# Reading a minibinder interface on a PIN domain-containing protein

The target is a bacterial PIN domain-containing protein, and the binder is a 65-residue minibinder.

Target sequence: MSSAPPCSAHRPGRPLVLGVASRRRPGLSTDSGPVTLLLDTHFLIWLALGSKRLAEFHWLDRHRQWGVSTVSFLEIQSLAEIGRISVRNPEFTRAVMEDPRFSVDDIPLVTLIRHALGLEWTRDPFDRMLVAHSTARRLPLCTTDRSIRAHHRLVATE

Starting binder sequence: SFKEKYTKEVAKLEKRAKKVKDPEEREALERFLKEFKKYVKSGLSEEEQKSFAARFRVLKPFVPV

Predicted complex (target, then binder):
Amino acid sequence: MSSAPPCSAHRPGRPLVLGVASRRRPGLSTDSGPVTLLLDTHFLIWLALGSKRLAEFHWLDRHRQWGVSTVSFLEIQSLAEIGRISVRNPEFTRAVMEDPRFSVDDIPLVTLIRHALGLEWTRDPFDRMLVAHSTARRLPLCTTDRSIRAHHRLVATE
Amino acid sequence: SFKEKYTKEVAKLEKRAKKVKDPEEREALERFLKEFKKYVKSGLSEEEQKSFAARFRVLKPFVPV
Repeated sequence: MSSAPPCSAHRPGRPLVLGVASRRRPGLSTDSGPVTLLLDTHFLIWLALGSKRLAEFHWLDRHRQWGVSTVSFLEIQSLAEIGRISVRNPEFTRAVMEDPRFSVDDIPLVTLIRHALGLEWTRDPFDRMLVAHSTARRLPLCTTDRSIRAHHRLVATE
Repeated sequence: SFKEKYTKEVAKLEKRAKKVKDPEEREALERFLKEFKKYVKSGLSEEEQKSFAARFRVLKPFVPV
């Protein structure tokens, strides 16, 4: 399956002041450079734990930081409430926000909703919001979810 | 020192890590503890200390109180 090139491999020649789609909100993440991908919730958990599952995804190390949607924190709390993971909030959320490996992106909710309304191919509200976040920010979404990979054009591949 | 400060905190984590039932979460804690023990032997740069501290804070919420 052919996939979109990694964001870090594409360098537009445009002046910074003209990039409306590249306008970042300063002050919500560490200023360690541009974010080049967005994690789905499972990758956030795997990276937080240093899971052995990451052995297949060594290419993640090519990114200086990993983008995190605030949607994933709500999904993680939901998973914890039903017993799927054993994590305490808000301690986990605060720790991720302080960890320089991650860049938490506080995208406006109205922007997420606007992009989510047309994603009828999924019934999972968290998946819809993560795909919407990827679309709105033009960030490749890092996921192994087969439905997302089949329908979403902007999936991280390497 | 950084090592002295975290020796207590790591010992608390190690004691409670036995209560973690999920294998993936427990393996993550065990790898972290193994890395800390390497630190005791070899030392860490300031950047490595910041990385260790951040990882400790992220892992700690997975361990039962």

Every structure and every binding outcome below is a computer prediction; none has been measured.

## Helix 1, helix 2 and the loop before helix 3

Trial 1. Characterise the effect of K5Y + Y39F on binding to the target.

Result: Predicted binding improves, and both mutations are carried forward. Lys5 sits on helix 1 and Tyr39 on helix 2, and neither the old nor the new side chains hold a steady contact with the target. The modelled binder does shift, and Glu25 of the binder adds a hydrogen bond to target Ser86. The contacts don't show how the two mutations bring this about, or which one matters.

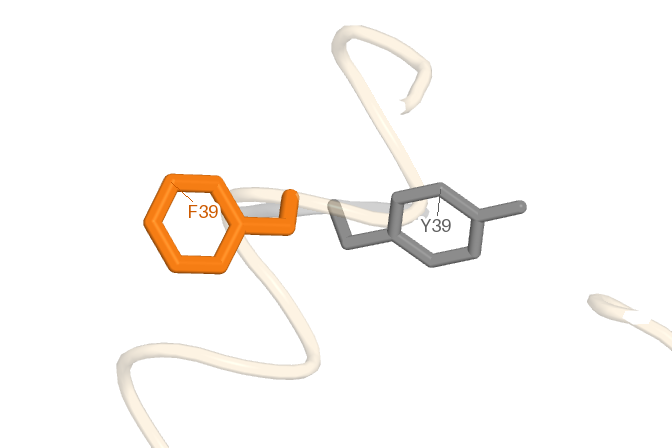
K5Y + Y39F, seen at Y39F: the old side chain is gray and the new one orange, target residues would be blue, and none is close enough to be drawn. In every panel, a dashed line is a polar contact in that particular model; the description keeps to bonds found in a majority of the models.

Trial 2. Would L44G help or hurt the interaction with the target?

Result: It helps, by prediction, and Gly44 joins the best design so far. Position 44 lies in the loop between helices 2 and 3 and touches nothing on the target before or after. The pose shifts again: Glu25 loses its contacts with Ser86, and the binder's Arg16 comes near target Arg88, a like charge. Neither change looks favourable, so the contacts leave the gain unexplained. Glycine's flexibility in a loop may play a part.

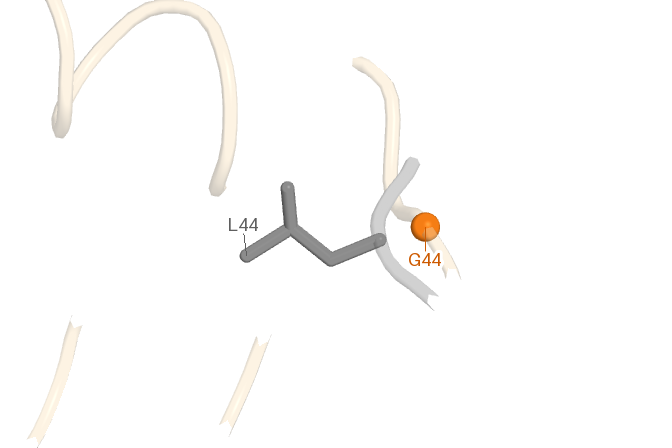
L44G, with no target residue close enough to be drawn.

## Helix 2 beside Leu49, Lys52 and Arg53

Trial 3. Can the R16Y + R31E + E35K variant out-bind the best design so far?

Result: No, it is predicted to fall short, so none of the three is kept. On helix 2, the side chain of Arg31 hydrogen-bonds to the backbone of target Gly50; Glu31 has no steady contact. Tyr16 no longer sits near Arg88, and position 35 touches nothing either way. Losing the Gly50 bond is a plausible cause, but the three mutations are not separated.

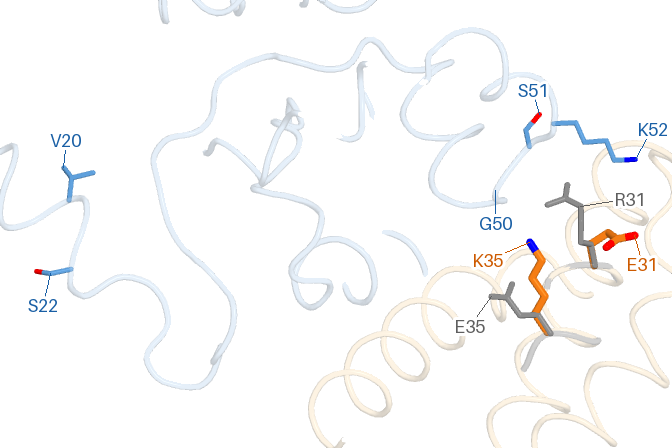
R31E and E35K, with target residues Val20, Ser22, Gly50, Ser51 and Lys52.

Trial 4. Classify the effect of E25V + Q49K + L59V on binding to the target as increased, decreased, or unchanged.

Result: Increased, according to the model, and all three mutations are carried forward. On helix 2, Glu25 only grazes Leu49, Ile85 and Ser86, whereas Val25 makes a firmer contact with Leu49. Position 49 touches nothing, and on helix 3 Val59 has a weaker hold on Leu49 than Leu59 had. Binder Phe62 also gains Ile45. An uncharged side chain probably suits the greasy Leu49 better than glutamate does, though the gain belongs to the set.

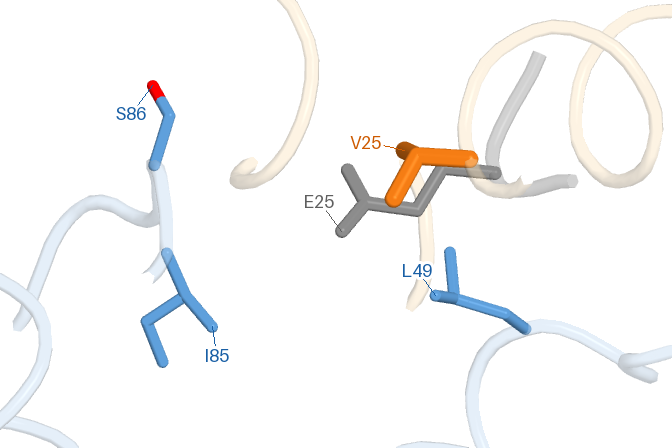
E25V, with target residues Leu49, Ile85 and Ser86.

Trial 5. Is the best design so far improved by E24G?

Result: It appears not; predicted binding stays about the same, and Glu24 is retained. Glu24, on helix 2, forms a salt bridge with target Arg53, and Gly24 has no side chain to replace it. Binder Arg31 also moves near Lys52, a like charge. The salt bridge probably adds little to the prediction, as can happen when charged groups are also well served by water.

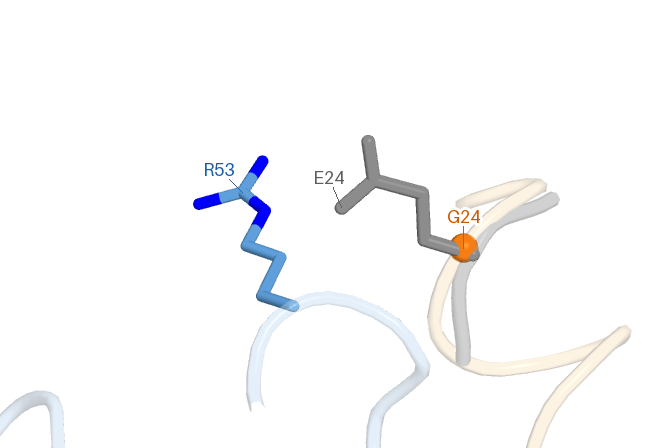
E24G, with target residue Arg53.

Trial 6. Briefly: E24F + R31Y and binding?

Result: The pair impairs it badly in the prediction, and neither mutation is kept. Phe24 gives up the Arg53 salt bridge and lies against Ile45, Trp46, Leu49 and Ser51. Tyr31 gives up the hydrogen bond to the Gly50 backbone and rests on Pro15. The pose shifts, and Val25 loses Leu49. Since E24G costs nothing, the missing salt bridge is an unlikely culprit; two bulky aromatics may instead disturb how helix 2 sits.

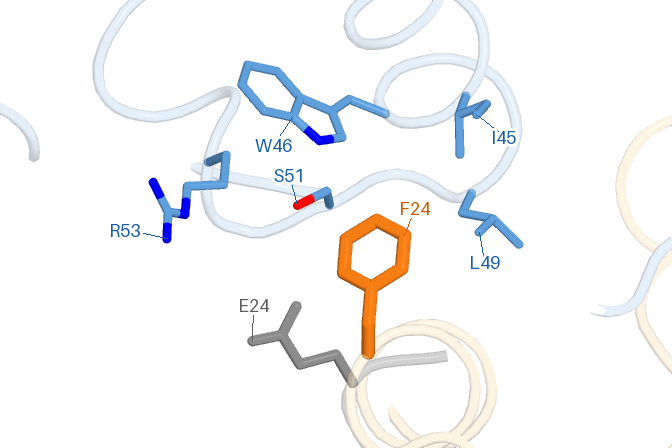
E24F, with target residues Ile45, Trp46, Leu49, Ser51 and Arg53.

Trial 7. Characterise the effect of E27L on binding to the target.

Result: Predicted binding is essentially unaltered, and Glu27 stays. Glu27, also on helix 2, packs against target Lys52 and forms a salt bridge with it. Leu27 has no charge to offer and makes no steady contact, while the pose shifts a little. This salt bridge, too, seems to be worth little in the prediction.

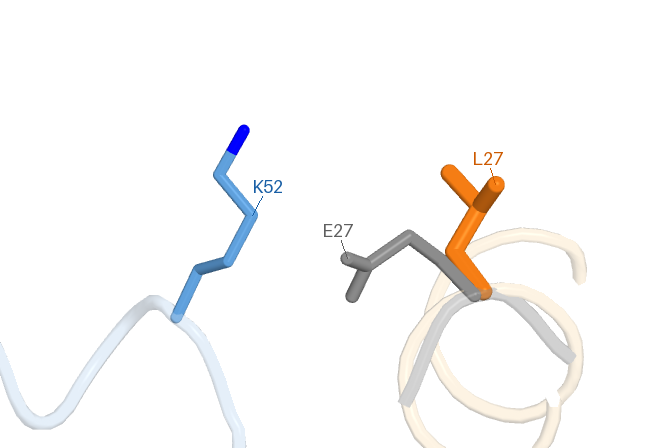
E27L, with target residue Lys52.

## The C-terminal tail and helix 3 near Glu98

Trial 8. Would V65L help or hurt the interaction with the target?

Result: Neither, really: the prediction is about level, and Val65 remains. This last residue of the binder rests on target Arg88, and the larger leucine does the same in a slightly shifted pose. Both side chains are greasy and make the same contact, which fits the tie.

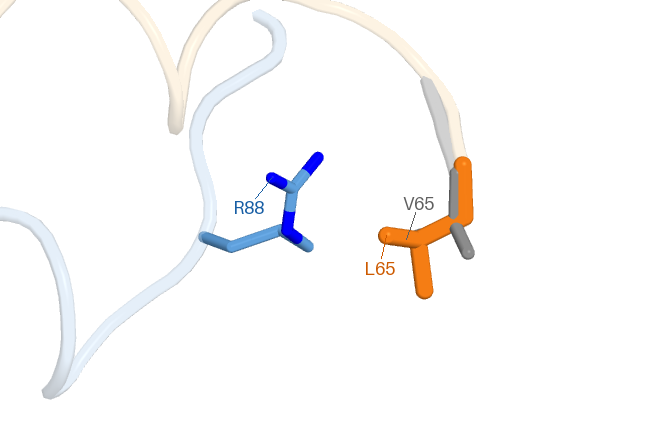
V65L, with target residue Arg88.

Trial 9. Can the R57N variant out-bind the best design so far?

Result: No, it roughly ties in the prediction, and Arg57 is kept. Arg57, on helix 3, forms a salt bridge with target Glu98. Asn57 is shorter and uncharged, loses that bond, and only grazes Ala95. The charge pair appears to carry little weight here.

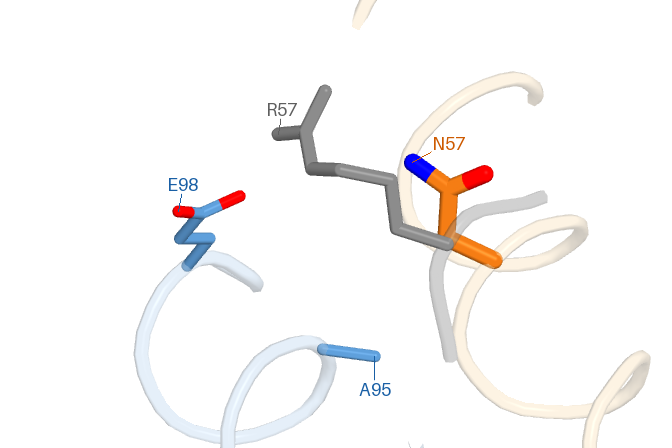
R57N, with target residues Ala95 and Glu98.

## Helix 3 over the Phe92 pocket and Arg88

Trial 10. Classify the effect of E35R + F62L on binding to the target as increased, decreased, or unchanged.

Result: Decreased, by prediction, so both mutations are dropped. Phe62, near the end of helix 3, packs among target Ile45, Leu49, Val87 and Phe92. Leu62 keeps all of these but Ile45. Position 35 has no steady contact in either form. Leucine is smaller than phenylalanine and may fill the pocket less well, though E35R is not ruled out as a contributor.

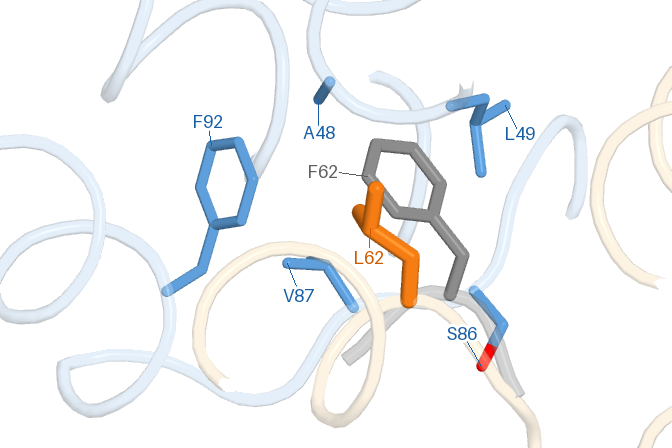
F62L, with target residues Ala48, Leu49, Ser86, Val87 and Phe92.

Trial 11. Is the best design so far improved by F62M?

Result: It appears not; the prediction is about the same, and Phe62 stays. Met62 also loses Ile45, but it gains Ala48 while keeping Leu49, Val87 and Phe92. Losing Ile45 is therefore not costly in itself. Methionine is long, flexible and greasy, which may let it fill the pocket about as well as phenylalanine does.

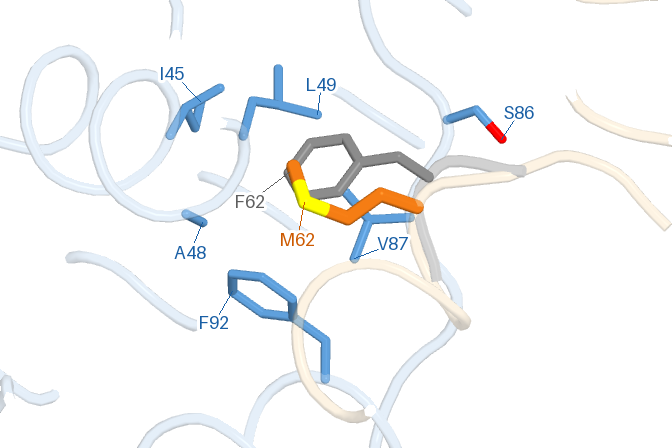
F62M, with target residues Ile45, Ala48, Leu49, Ser86, Val87 and Phe92.

Trial 12. Briefly: K60A and binding?

Result: No real effect is predicted, and Lys60 is retained. On helix 3, residue 60 hydrogen-bonds to target Arg88 through its own backbone, and Ala60 still does. Removing the long charged side chain leaves that bond in place, which fits the tie.

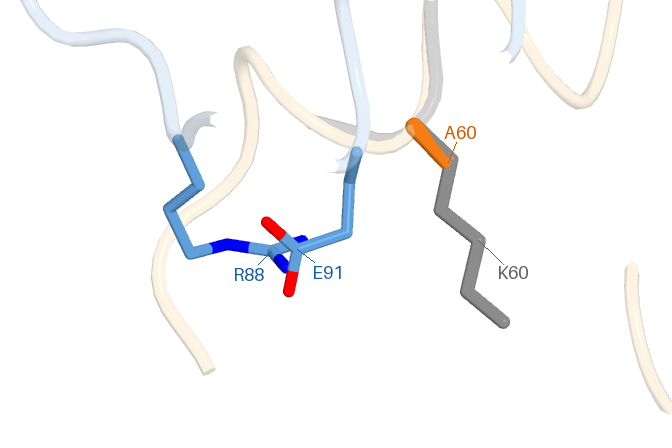
K60A, with target residues Arg88 and Glu91.

Trial 13. Characterise the effect of R16Q + P61V + P64D on binding to the target.

Result: Predicted binding suffers, and none of the three is carried forward. At the end of helix 3, Pro61 shares a backbone-to-backbone hydrogen bond with Arg88 and packs on Arg88, Glu91 and Phe92. Val61 keeps the bond but loses the packing on Arg88. Gln16 no longer sits near Arg88, and Asp64 grazes it just as Pro64 did. The lost packing may contribute, but the three changes cannot be told apart.

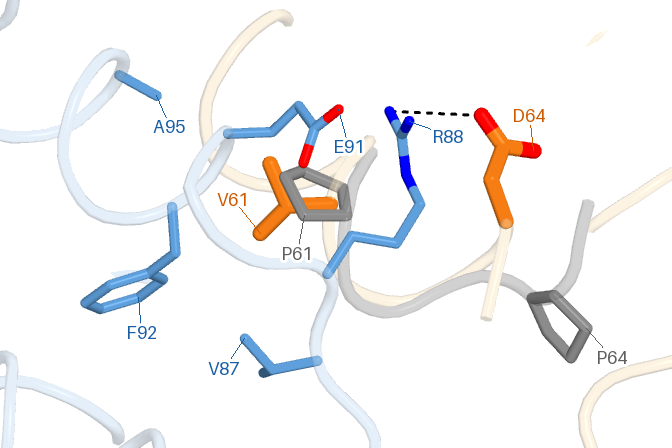
P61V and P64D, with target residues Val87, Arg88, Glu91, Phe92 and Ala95.

## The start of helix 3

Trial 14. Would R55L help or hurt the interaction with the target?

Result: It hurts, and by a large margin in the prediction, so Arg55 stays. Arg55 lies near target Arg101, a like charge. Leu55 removes that clash of charges and packs on Val20, Ala21 and Arg101, which looks attractive on paper. Yet the pose shifts and the neighbouring Ala54 loses Asp99. The contacts don't account for so large a loss.

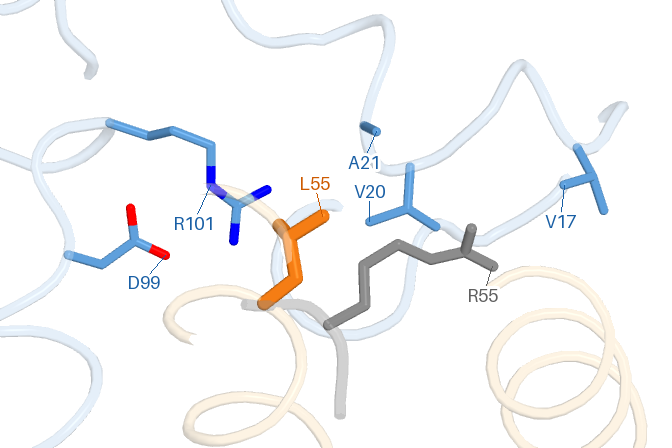
R55L, with target residues Val17, Val20, Ala21, Asp99 and Arg101.

Trial 15. Can the E47Y variant out-bind the best design so far?

Result: No, it comes out about level in the prediction, and Glu47 is kept. Glu47, early in helix 3, has no steady contact, and Tyr47 merely grazes target Leu18. With so little gained or lost, a tie is unsurprising.

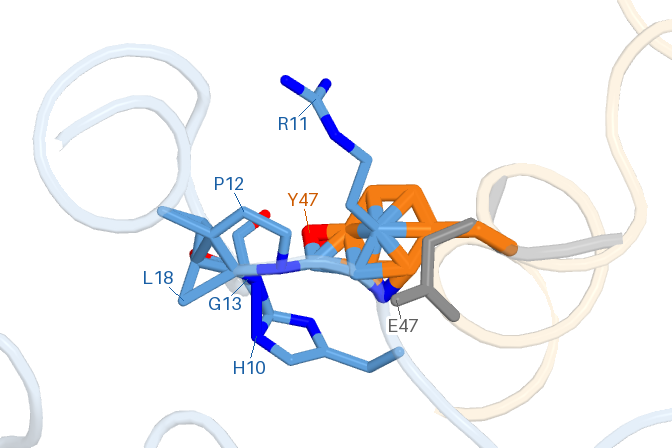
E47Y, with target residues His10, Arg11, Pro12, Gly13 and Leu18.

## Combined changes along helix 2, helix 3 and the tail

Trial 16. Classify the effect of A54R + F62R + V65E on binding to the target as increased, decreased, or unchanged.

Result: Decreased, and severely, in the prediction; all three mutations are rejected. The model finds no trustworthy placement for this variant, so its new contacts cannot be read. What is at stake is clear: Ala54 packs on Asp99, Phe62 fills the greasy pocket, and Val65 rests on Arg88. A charged arginine is probably a poor guest in that pocket, but the trial does not isolate it.

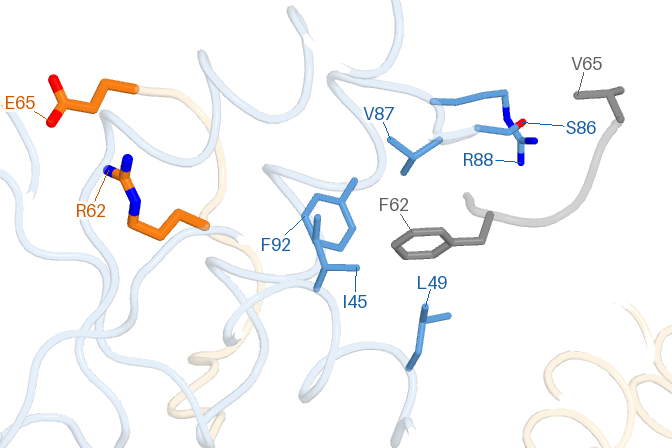
F62R and V65E, with target residues Ile45, Leu49, Ser86, Val87, Arg88 and Phe92.

Trial 17. Is the best design so far improved by A28E + P61E + F62L?

Result: It appears not; predicted binding worsens greatly, and nothing is kept. Glu28, on helix 2, trades Leu49 for Ser51 and hydrogen-bonds to Ser51 and to the Lys52 backbone. Glu61 adds a salt bridge with Arg88, and Leu62 loses Ile45. The pose shifts, and Val25 loses Leu49. The new polar bonds seemingly do not repay the weakened greasy packing, though no single mutation can be blamed.

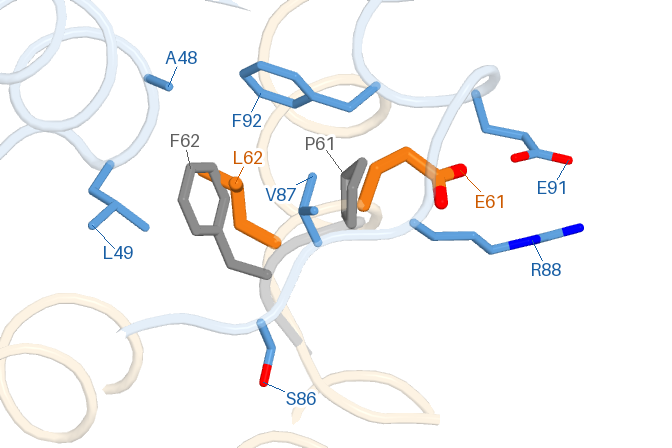
P61E and F62L, with target residues Ala48, Leu49, Ser86, Val87, Arg88, Glu91 and Phe92.

Trial 18. Briefly: V25G + A28L + V65L and binding?

Result: The set impairs it greatly in the prediction, and the best design so far stands. Gly25 loses Leu49, while Leu28 keeps Leu49 and adds Ser51. Leu65 still rests on Arg88, and V65L alone makes little difference, so suspicion falls on the helix 2 pair. Glycine offers Leu49 no side chain, and leucine may be too bulky at 28, but the two are not separated.

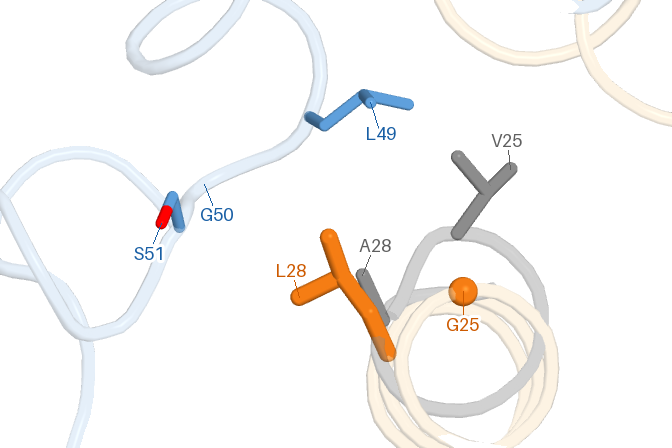
A28L and V25G, with target residues Leu49, Gly50 and Ser51.

## The Phe62 pocket again

Trial 19. Characterise the effect of F62V on binding to the target.

Result: Predicted binding suffers greatly, and Phe62 is retained. The model no longer places the binder with confidence, so no new contacts can be read. Valine is greasy but much smaller than phenylalanine or methionine, and it probably leaves the pocket underfilled.

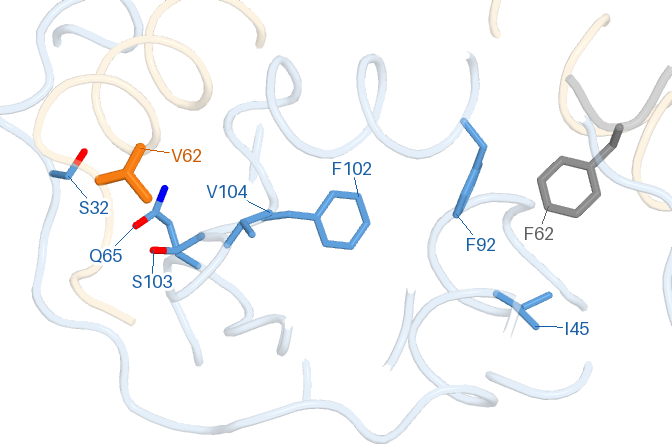
F62V, with target residues Ser32, Ile45, Gln65, Phe92, Phe102, Ser103 and Val104.

## The complete interface

The overall best is the design reached in trial 4, carrying K5Y, Y39F, L44G, E25V, Q49K and L59V. It is predicted to bind far better than the start.

Final binder sequence: SFKEYYTKEVAKLEKRAKKVKDPEVREALERFLKEFKKFVKSGGSEEEKKSFAARFRVVKPFVPV

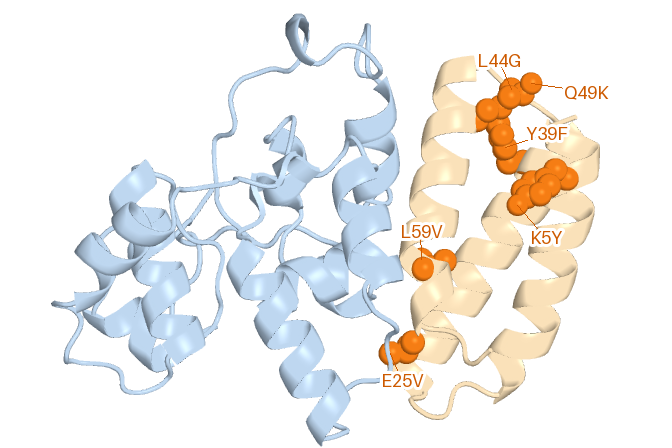
The whole final complex, with the target pale blue, the binder pale orange, and the side chains that differ from the start shown as orange spheres.

## What this target wants from a binder

The predictions favor a large, greasy side chain at position 62, set among target Ile45, Leu49, Val87 and Phe92. Phenylalanine and methionine serve about equally, and valine alone fails badly. Leucine and arginine appear only in losing combinations.

Against Leu49, helix 2 seems to want modest greasy residues: valine at 25 and alanine at 28. The evidence comes from combinations, so it is suggestive only. Arginine at 31, bonded to the Gly50 backbone, is worth keeping, since both sets that replace it lose.

Near Arg88, the backbone bonds from 60 and 61 survive every readable substitution there. Proline at 61 is the safer choice, because valine and glutamate both occur in losing sets. Position 60 tolerates alanine, and 65 tolerates leucine.

The salt bridges from 24, 27 and 57 look individually expendable, so they are poor places to seek large gains. Losing all of them at once is untested. Arginine at 55 should stay, although the contacts don't say why.

Avoid a small residue at 62, and be wary of charge there, of bulk at 24 and 28, and of new polar bonds bought with greasy packing. Finally, L44G shows that a position touching nothing can still matter in the prediction.